Client: The target is a Nif11 family protein from Hormoscilla sp. GUM202, possibly just one domain of it.

Target sequence: MTAFMNPEEKKQLISSLVERLQEHPHLLMRFSSVLDIVENIDDTCETASCTESKLIVEFQKMGKEALEDWGKTQEKKKAKACEQSQP

Starting nanobody: QVQLQESGGGLVQPGGSLRLSCAASGRISSNSLTSWFRQAPGKEREFVATAFWKLGITFYADSVQGRFTVSRDNAKNTVYLQMNSLKPEDTAVYYCAITQMNSDGDYEDYWGQGTQVTVSS

Structure prediction before any mutation:
Amino acid sequence: MTAFMNPEEKKQLISSLVERLQEHPHLLMRFSSVLDIVENIDDTCETASCTESKLIVEFQKMGKEALEDWGKTQEKKKAKACEQSQP
Amino acid sequence: QVQLQESGGGLVQPGGSLRLSCAASGRISSNSLTSWFRQAPGKEREFVATAFWKLGITFYADSVQGRFTVSRDNAKNTVYLQMNSLKPEDTAVYYCAITQMNSDGDYEDYWGQGTQVTVSS
């Protein structure tokens, strides 16, 4: 049990994920929106069908936001490559 | 549509304090995220602080932890960065950003134009 993941390893994993998400504010907020649905924070859905409908919308938007952030990462990598290759 | 205006920057001696303000011209949602970034000359923009207001959660870069505090005043539609125990390394242009959902369910970022903070003796 302790060999799998102790409390300190769990804390370090969570800290690392949080630090990475700070660079991705849309994904951070979208993940929070998904968790609100999963946890039924506002009691807005009482059926699995209602919940599924909301989750489908969030996942489609999350995919768009993930691709946008991937694109920003590629632009940053290209800018650094150009800067380093200048005569 | 939200427009942001930073203020409160200036010249301060090491060990001094400044409070930056980020005033919004439109409604800030209770479900919003405020971020502060800074950029020193010749360096990449770096994360300073983030507040996720709905959950009351804040994150700070290690370099500012314990010295900087994010807060807000909803009546004034303004977000603040309190900067204490300032060091020359804190010299930078500071930017605020707000992320919130629009009516289409998409997240949008709103940025201020920046305010200069200079820490020098």
């Amino acid at each position: 049990m302790t060999a799998f993941m102790n409390p300190e390893e769990k804390k370090q994993l969570i800290s690392s994920l949080v630090e990475r998400l700070q660079e991705h504010p849309h994904l951070l907020m979208r993940f929070s929106s998904v968790l609100d649905i999963v946890e039924n924070i506002d009691d807005t859905c009482e059926t699995a069908s209602c919940t599924e409908s909301k989750l489908i919308v969030e996942f489609q938007k999350m995919g768009k936001e993930a691709l946008e952030d991937w694109g920003k990462t590629q632009e940053k990598k290209k800018a650094k490559a150009c800067e380093q290759s200048q005569p | 549509q939200v427009q942001l205006q930073e203020s409160g920057g200036g010249l301060v001696q090491p060990g001094g304090s400044l409070r930056l303000s980020c005033a919004a011209s439109g409604r800030i949602s209770s479900n919003s995220l405020t971020s502060w970034f800074r950029q020193a000359p010749g360096k990449e923009r770096e994360f300073v602080a983030t507040a996720f207001w709905k959950l009351g959660i804040t994150f700070y870069a290690d370099s500012v932890q314990g010295r900087f505090t994010v807060s807000r005043d909803n009546a004034k539609n303004t977000v603040y960065l309190q900067m204490n125990s300032l060091k020359p390394e804190d010299t930078a242009v500071y930017y605020c950003a707000i992320t919130q959902m629009n009516s289409d369910g998409d997240y949008e970022d709103y940025w201020g134009q920046g305010t200069q903070v200079t820490v020098s003796s």

What is the site like?

Consultant: It is helical. Numbering each chain sequentially, without an antibody scheme, the target offers nonpolar V18, L28 and M29 among polar Q22, H26, S32 and S33 and charged R30, D36, E58, K61 and E65. All structures and binding changes here are computed, not measured.

Client: Each step alters the binder and is compared with the current lead, initially the starting design. Is Y107H, in CDR3, enhancing, neutral or detrimental?

Consultant: Neutral, by prediction. Tyrosine lies against target H26, M29 and R30, hydrogen bonding to S33 and the M29 backbone. Histidine gives up R30 and those bonds but bonds to E65 and the H26 backbone, apparently an even trade. The lead stays.

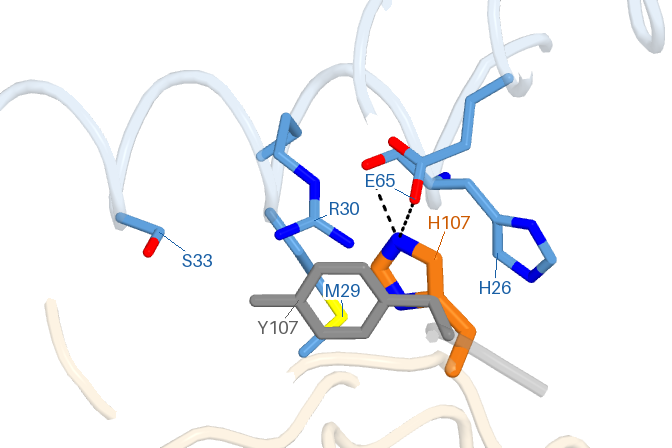
Y107H near target H26, M29, R30, S33 and E65, with the old side chain gray, the new orange and the target blue. Each close-up shows one of several predicted models, with close polar atoms joined by dashes; the text counts only contacts that most of the models share.

Client: Does binding survive D104T/Y107V intact?

Consultant: Yes, it is predicted to hold about level, so the lead stands. Binder 104 keeps its backbone bond to target K61. Valine retains only target H26 and M29, but binder M101 now meets M29 and S33, perhaps compensating.

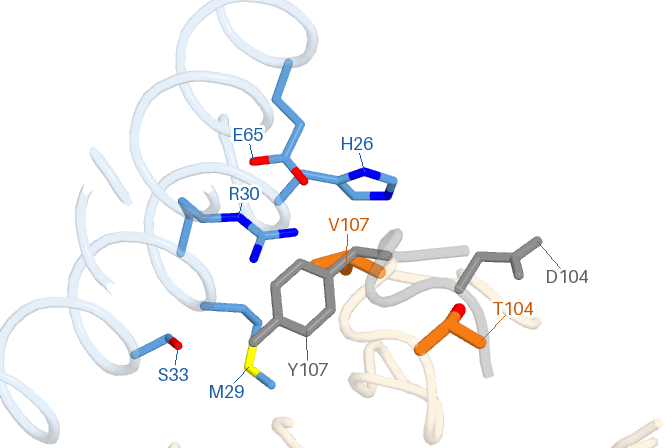
D104T/Y107V, with target H26, M29, R30, S33 and E65.

Client: Is binding preserved with Y107F?

Consultant: Preserved and improved, in the prediction. Phenylalanine sheds tyrosine's hydrogen bonds yet still covers target H26, M29 and R30 and adds E65, while binder T99 gains M29. Ring packing seems more useful here than the hydroxyl. This becomes the current lead.

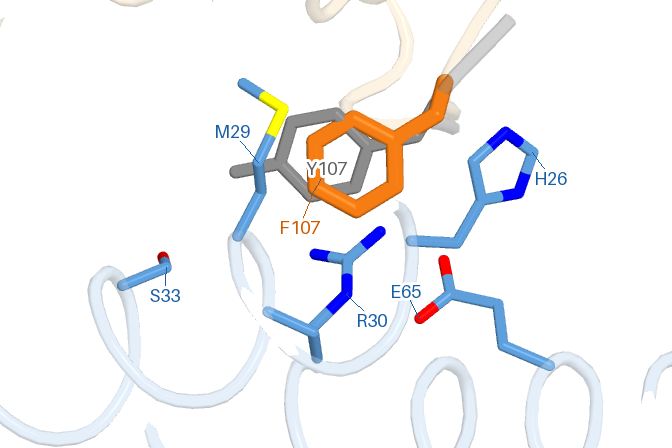
Y107F among target H26, M29, R30, S33 and E65.

Client: How does S32D/D106N change affinity?

Consultant: It probably raises it, and both replacements carry forward. Binder 32, in CDR1, only grazes target M29 before and after. In CDR3, N106 gives up aspartate's salt bridge to target K61, while binder G105 gains a backbone bond to that lysine. The contacts don't clearly explain the gain or assign it to either replacement.

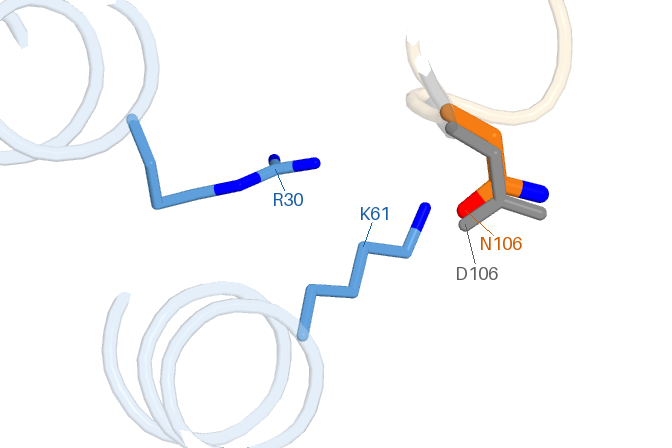
D106N beside target R30 and K61.

Client: Summarise the binding consequence of K54T.

Consultant: Reduced predicted binding, so it is dropped. This CDR2 lysine forms a salt bridge with target D36 and a hydrogen bond with target S32. Threonine, short and uncharged, merely brushes the serine, suggesting that lysine's reach and charge matter.

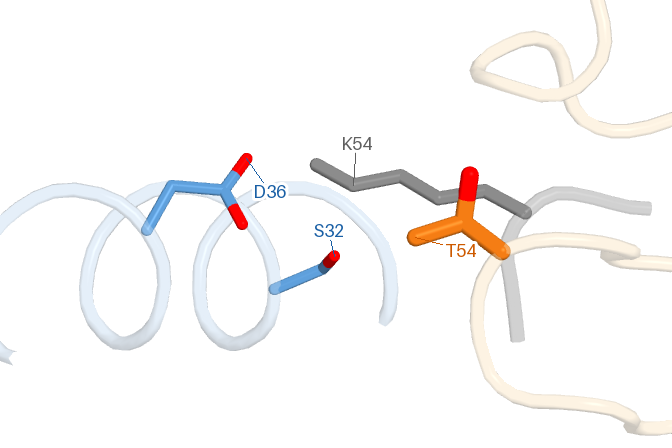
K54T with target S32 and D36.

Client: How would you classify E108D?

Consultant: As computationally neutral. Neither acid at this CDR3 position makes lasting contact with the target, so shortening it plausibly matters little. The lead is unchanged.

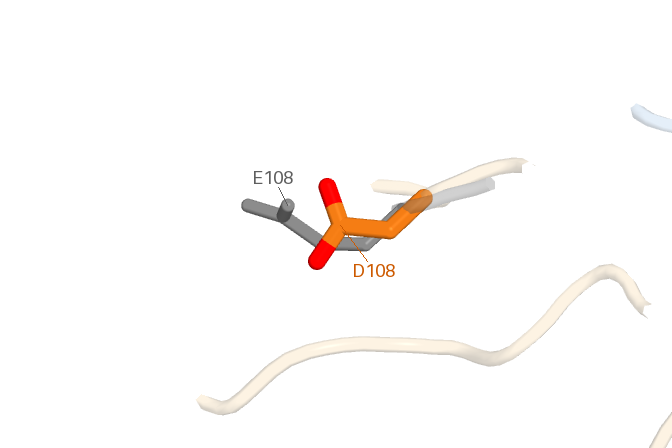
E108D, with no target residue near enough to draw.

Client: Does binding come through K54T/F107W intact?

Consultant: No, it is predicted to weaken sharply, and the pair is discarded. No reliable pose emerges, so the new contacts are unknown. The drop exceeds that of K54T alone, hinting that tryptophan is too bulky where phenylalanine fits against target H26, M29, R30 and E65.

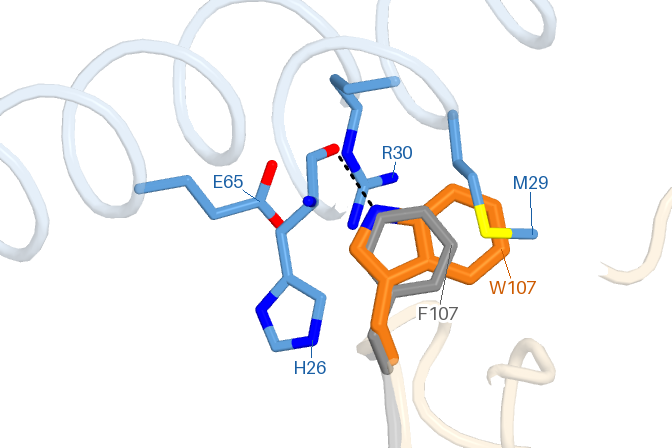
F107W with target H26, M29, R30 and E65.

Client: Does L33Y/N106D preserve binding?

Consultant: No, predicted binding is reduced, and the lead stays. In CDR1, tyrosine keeps leucine's contacts with target P25 and M29 and adds a hydrogen bond to H26. D106 forms salt bridges with target K61 and K64. However, binder F47, F52 and I57 lose target Q22, S32 and V18 respectively. The larger ring may shift the binder, though reversing D106N could also contribute.

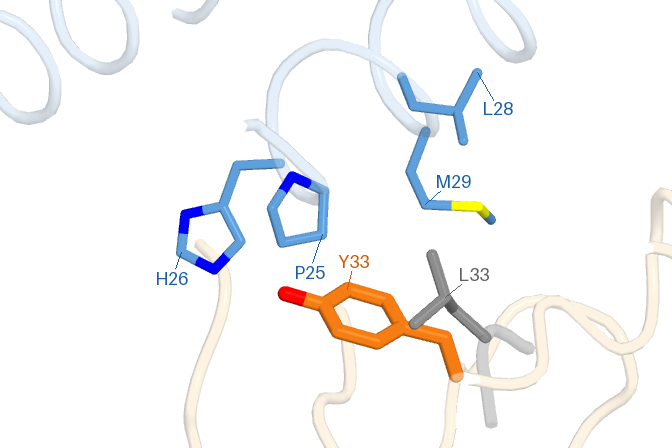
L33Y beside target P25, H26, L28 and M29.

Client: What does K54Q/T99M do to affinity?

Consultant: It probably lowers it greatly, so neither is kept. Glutamine offers target D36 a hydrogen bond instead of a salt bridge and loses target S32. In CDR3, methionine adds target H26 to threonine's M29 contact, but contacts with target E19, Q22 and K61 are lost elsewhere. Lost charge and crowding could both be responsible.

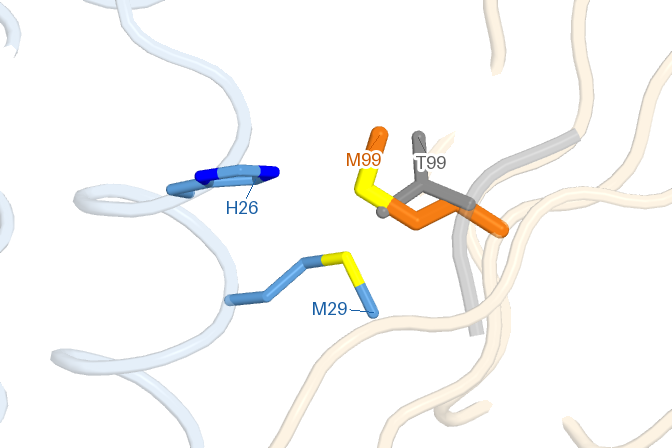
T99M against target H26 and M29.

Client: And the consequence of K54S/T99M?

Consultant: Much reduced binding is predicted, and the lead stands. Serine loses target D36 and scarcely reaches target S32. M99 spreads over target P25, H26 and M29, while binder D109 loses its bond to H26 and F47 leaves Q22. Methionine never appears without a change at 54, so its share is uncertain.

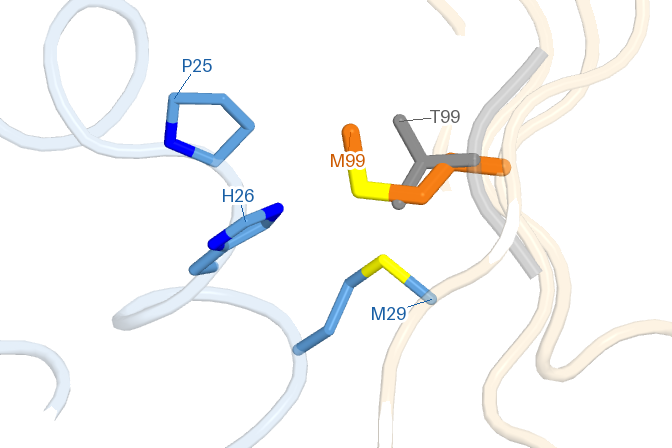
T99M against target P25, H26 and M29.

Client: Is T50D enhancing, neutral or detrimental?

Consultant: Predicted neutral, leaving the lead in place. Both residues at this CDR2 position only skim target Q22. Binder N106 gains a bond to target K61, perhaps offsetting lost contacts from binder F59, G105 and D109.

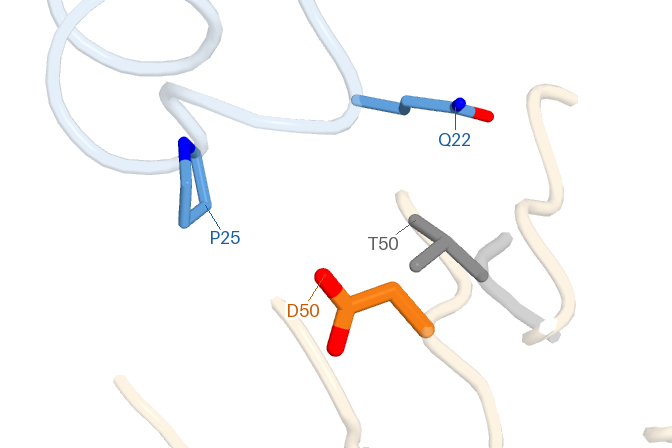
T50D near target Q22 and P25.

Client: Does binding survive I57L?

Consultant: Yes, intact in the model, with no new lead. Isoleucine in CDR2 rests on target V18, which leucine hardly reaches. That contact appears to tolerate some loosening.

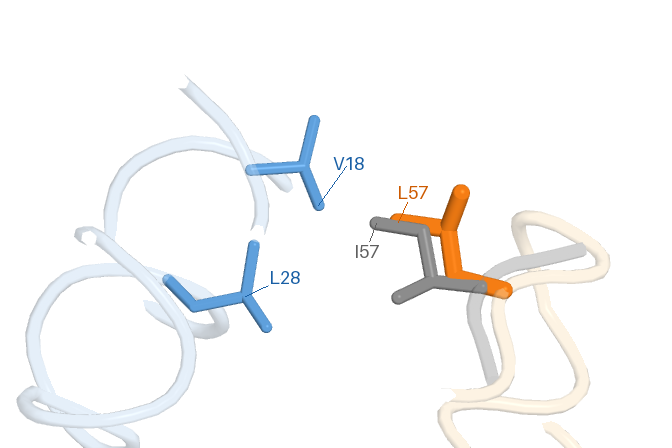
I57L near target V18 and L28.

Client: Is binding preserved in the T34V/M101R variant?

Consultant: It is predicted to improve, making this the current lead. Binder 34, in CDR1, has no stable target contact either way. In CDR3, M101 only brushes target R30 and S33, whereas arginine hydrogen bonds to S33 and forms a salt bridge with E58, despite R30's nearby positive charge. Binder T50 also settles against target Q22, and N106 takes over G105's bond to K61. Arginine is a plausible cause, but neither replacement is isolated.

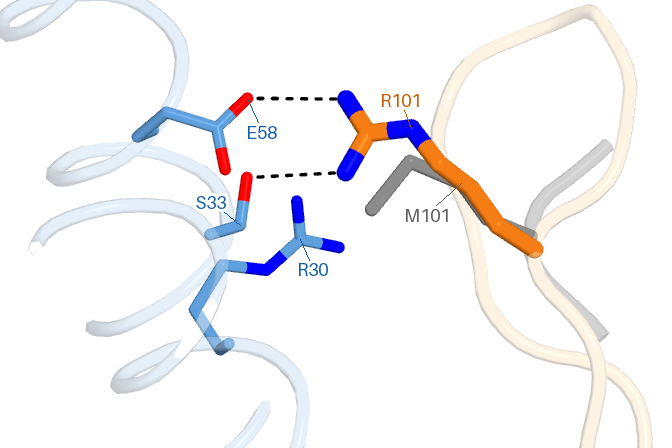
M101R with target R30, S33 and E58.

Client: How does T50S/F107Q affect affinity?

Consultant: It probably lowers it substantially, and both are dropped. Binder S50 loses target Q22. Q107 still touches target H26, M29 and R30 and bonds to E65 and the H26 backbone, while binder L55 and F59 lose target S32 and E19. A flexible amide may substitute poorly for the ring, but histidine made similar bonds without a predicted penalty, and T50S may share the cost.

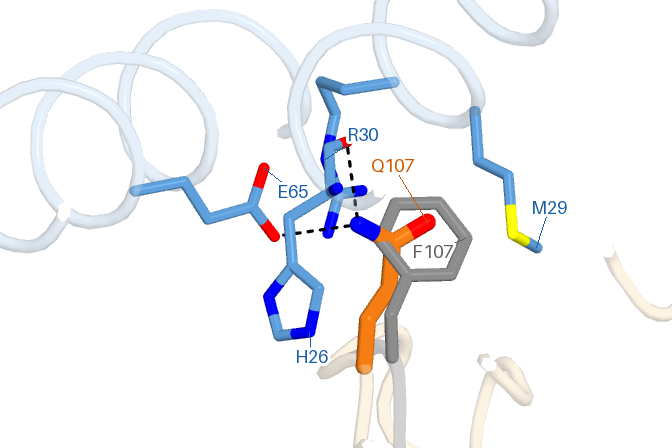
F107Q among target H26, M29, R30 and E65.

Client: Sum up T99S for me.

Consultant: Unaltered predicted binding, so the lead remains. Serine touches target M29 as threonine does, suggesting the methyl group is dispensable.

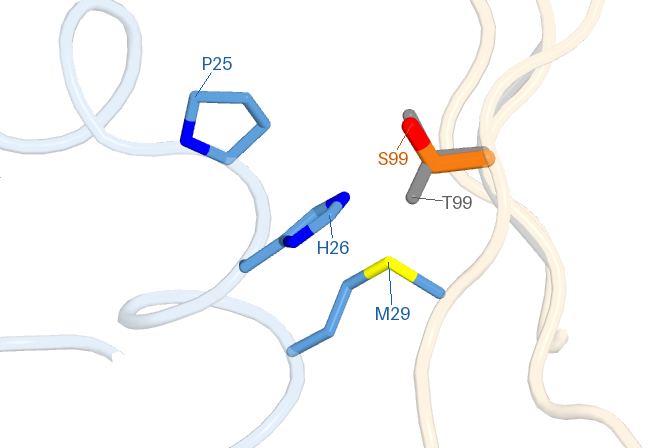
T99S near target P25, H26 and M29.

Client: How do you classify Q100N/G105E, both in CDR3?

Consultant: Detrimental, by prediction, so it is set aside. Binder 100 grazes target M29 either way. E105 retains glycine's backbone bond to target R30 and adds packing against K61. These contacts don't explain the loss, though the loop may need glycine's flexibility.

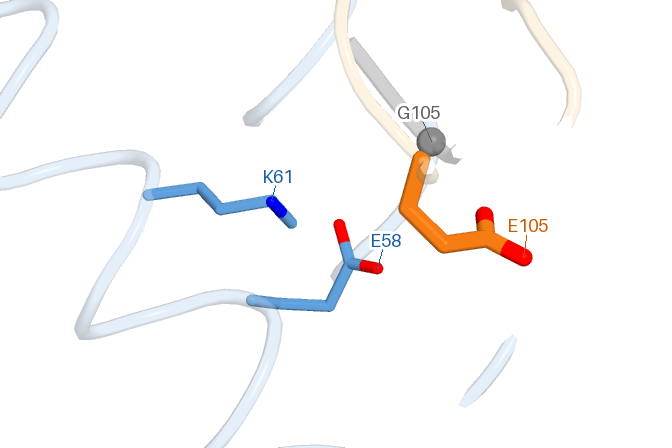
G105E near target E58 and K61.

Client: Does binding stay intact with F59Y/D104S?

Consultant: Yes, it is expected to stay about the same, and the lead holds. Either ring at CDR2 position 59 covers target V18, E19 and Q22. Binder 104 still bonds to target K61 through the backbone, which may explain its tolerance.

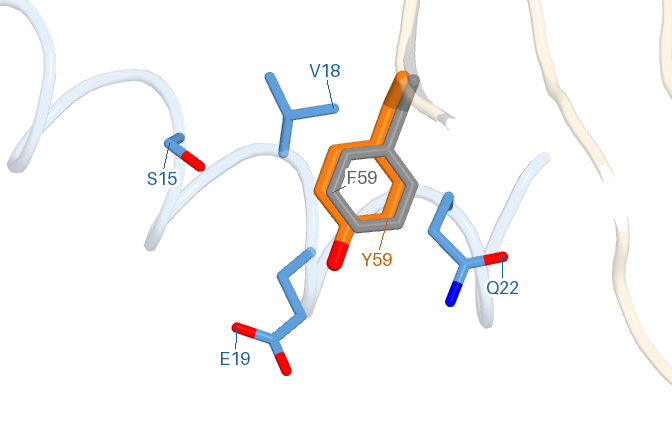
F59Y beside target S15, V18, E19 and Q22.

Client: Which design is best overall?

Consultant: The one carrying S32D/T34V/M101R/D106N/Y107F. It is predicted to bind far better than the start, with moderate confidence in the modelled interface.

Final sequence: QVQLQESGGGLVQPGGSLRLSCAASGRISSNDLVSWFRQAPGKEREFVATAFWKLGITFYADSVQGRFTVSRDNAKNTVYLQMNSLKPEDTAVYYCAITQRNSDGNFEDYWGQGTQVTVSS

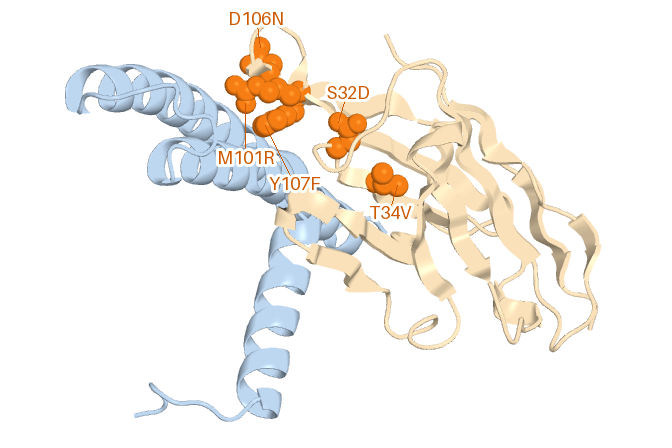
The final complex, with the target pale blue, the binder pale orange and the changed side chains as orange spheres.

Client: What does this target want from a binder?

Consultant: The predictions favor nonpolar packing around target M29, flanked by charge pairs. On the binder, that means phenylalanine at 107 against target H26, M29 and R30, lysine at 54 reaching D36, and probably arginine at 101 reaching E58. Binder L33, F52, I57 and an aromatic at 59 cover the stretch from target V18 to S32, while F47 and T50 meet Q22. Binder N106 and D109 supply hydrogen bonds to target K61 and H26. Binder 104 and 108 appear forgiving.

The predictions argue most clearly against replacing binder K54 with a shorter, neutral residue. Less firmly, since these came in pairs, they disfavor tryptophan or glutamine at 107 and larger side chains at 33, 99 and 105. Extra hydrogen bonds or salt bridges do not by themselves ensure better predicted binding, especially when surrounding packing is lost.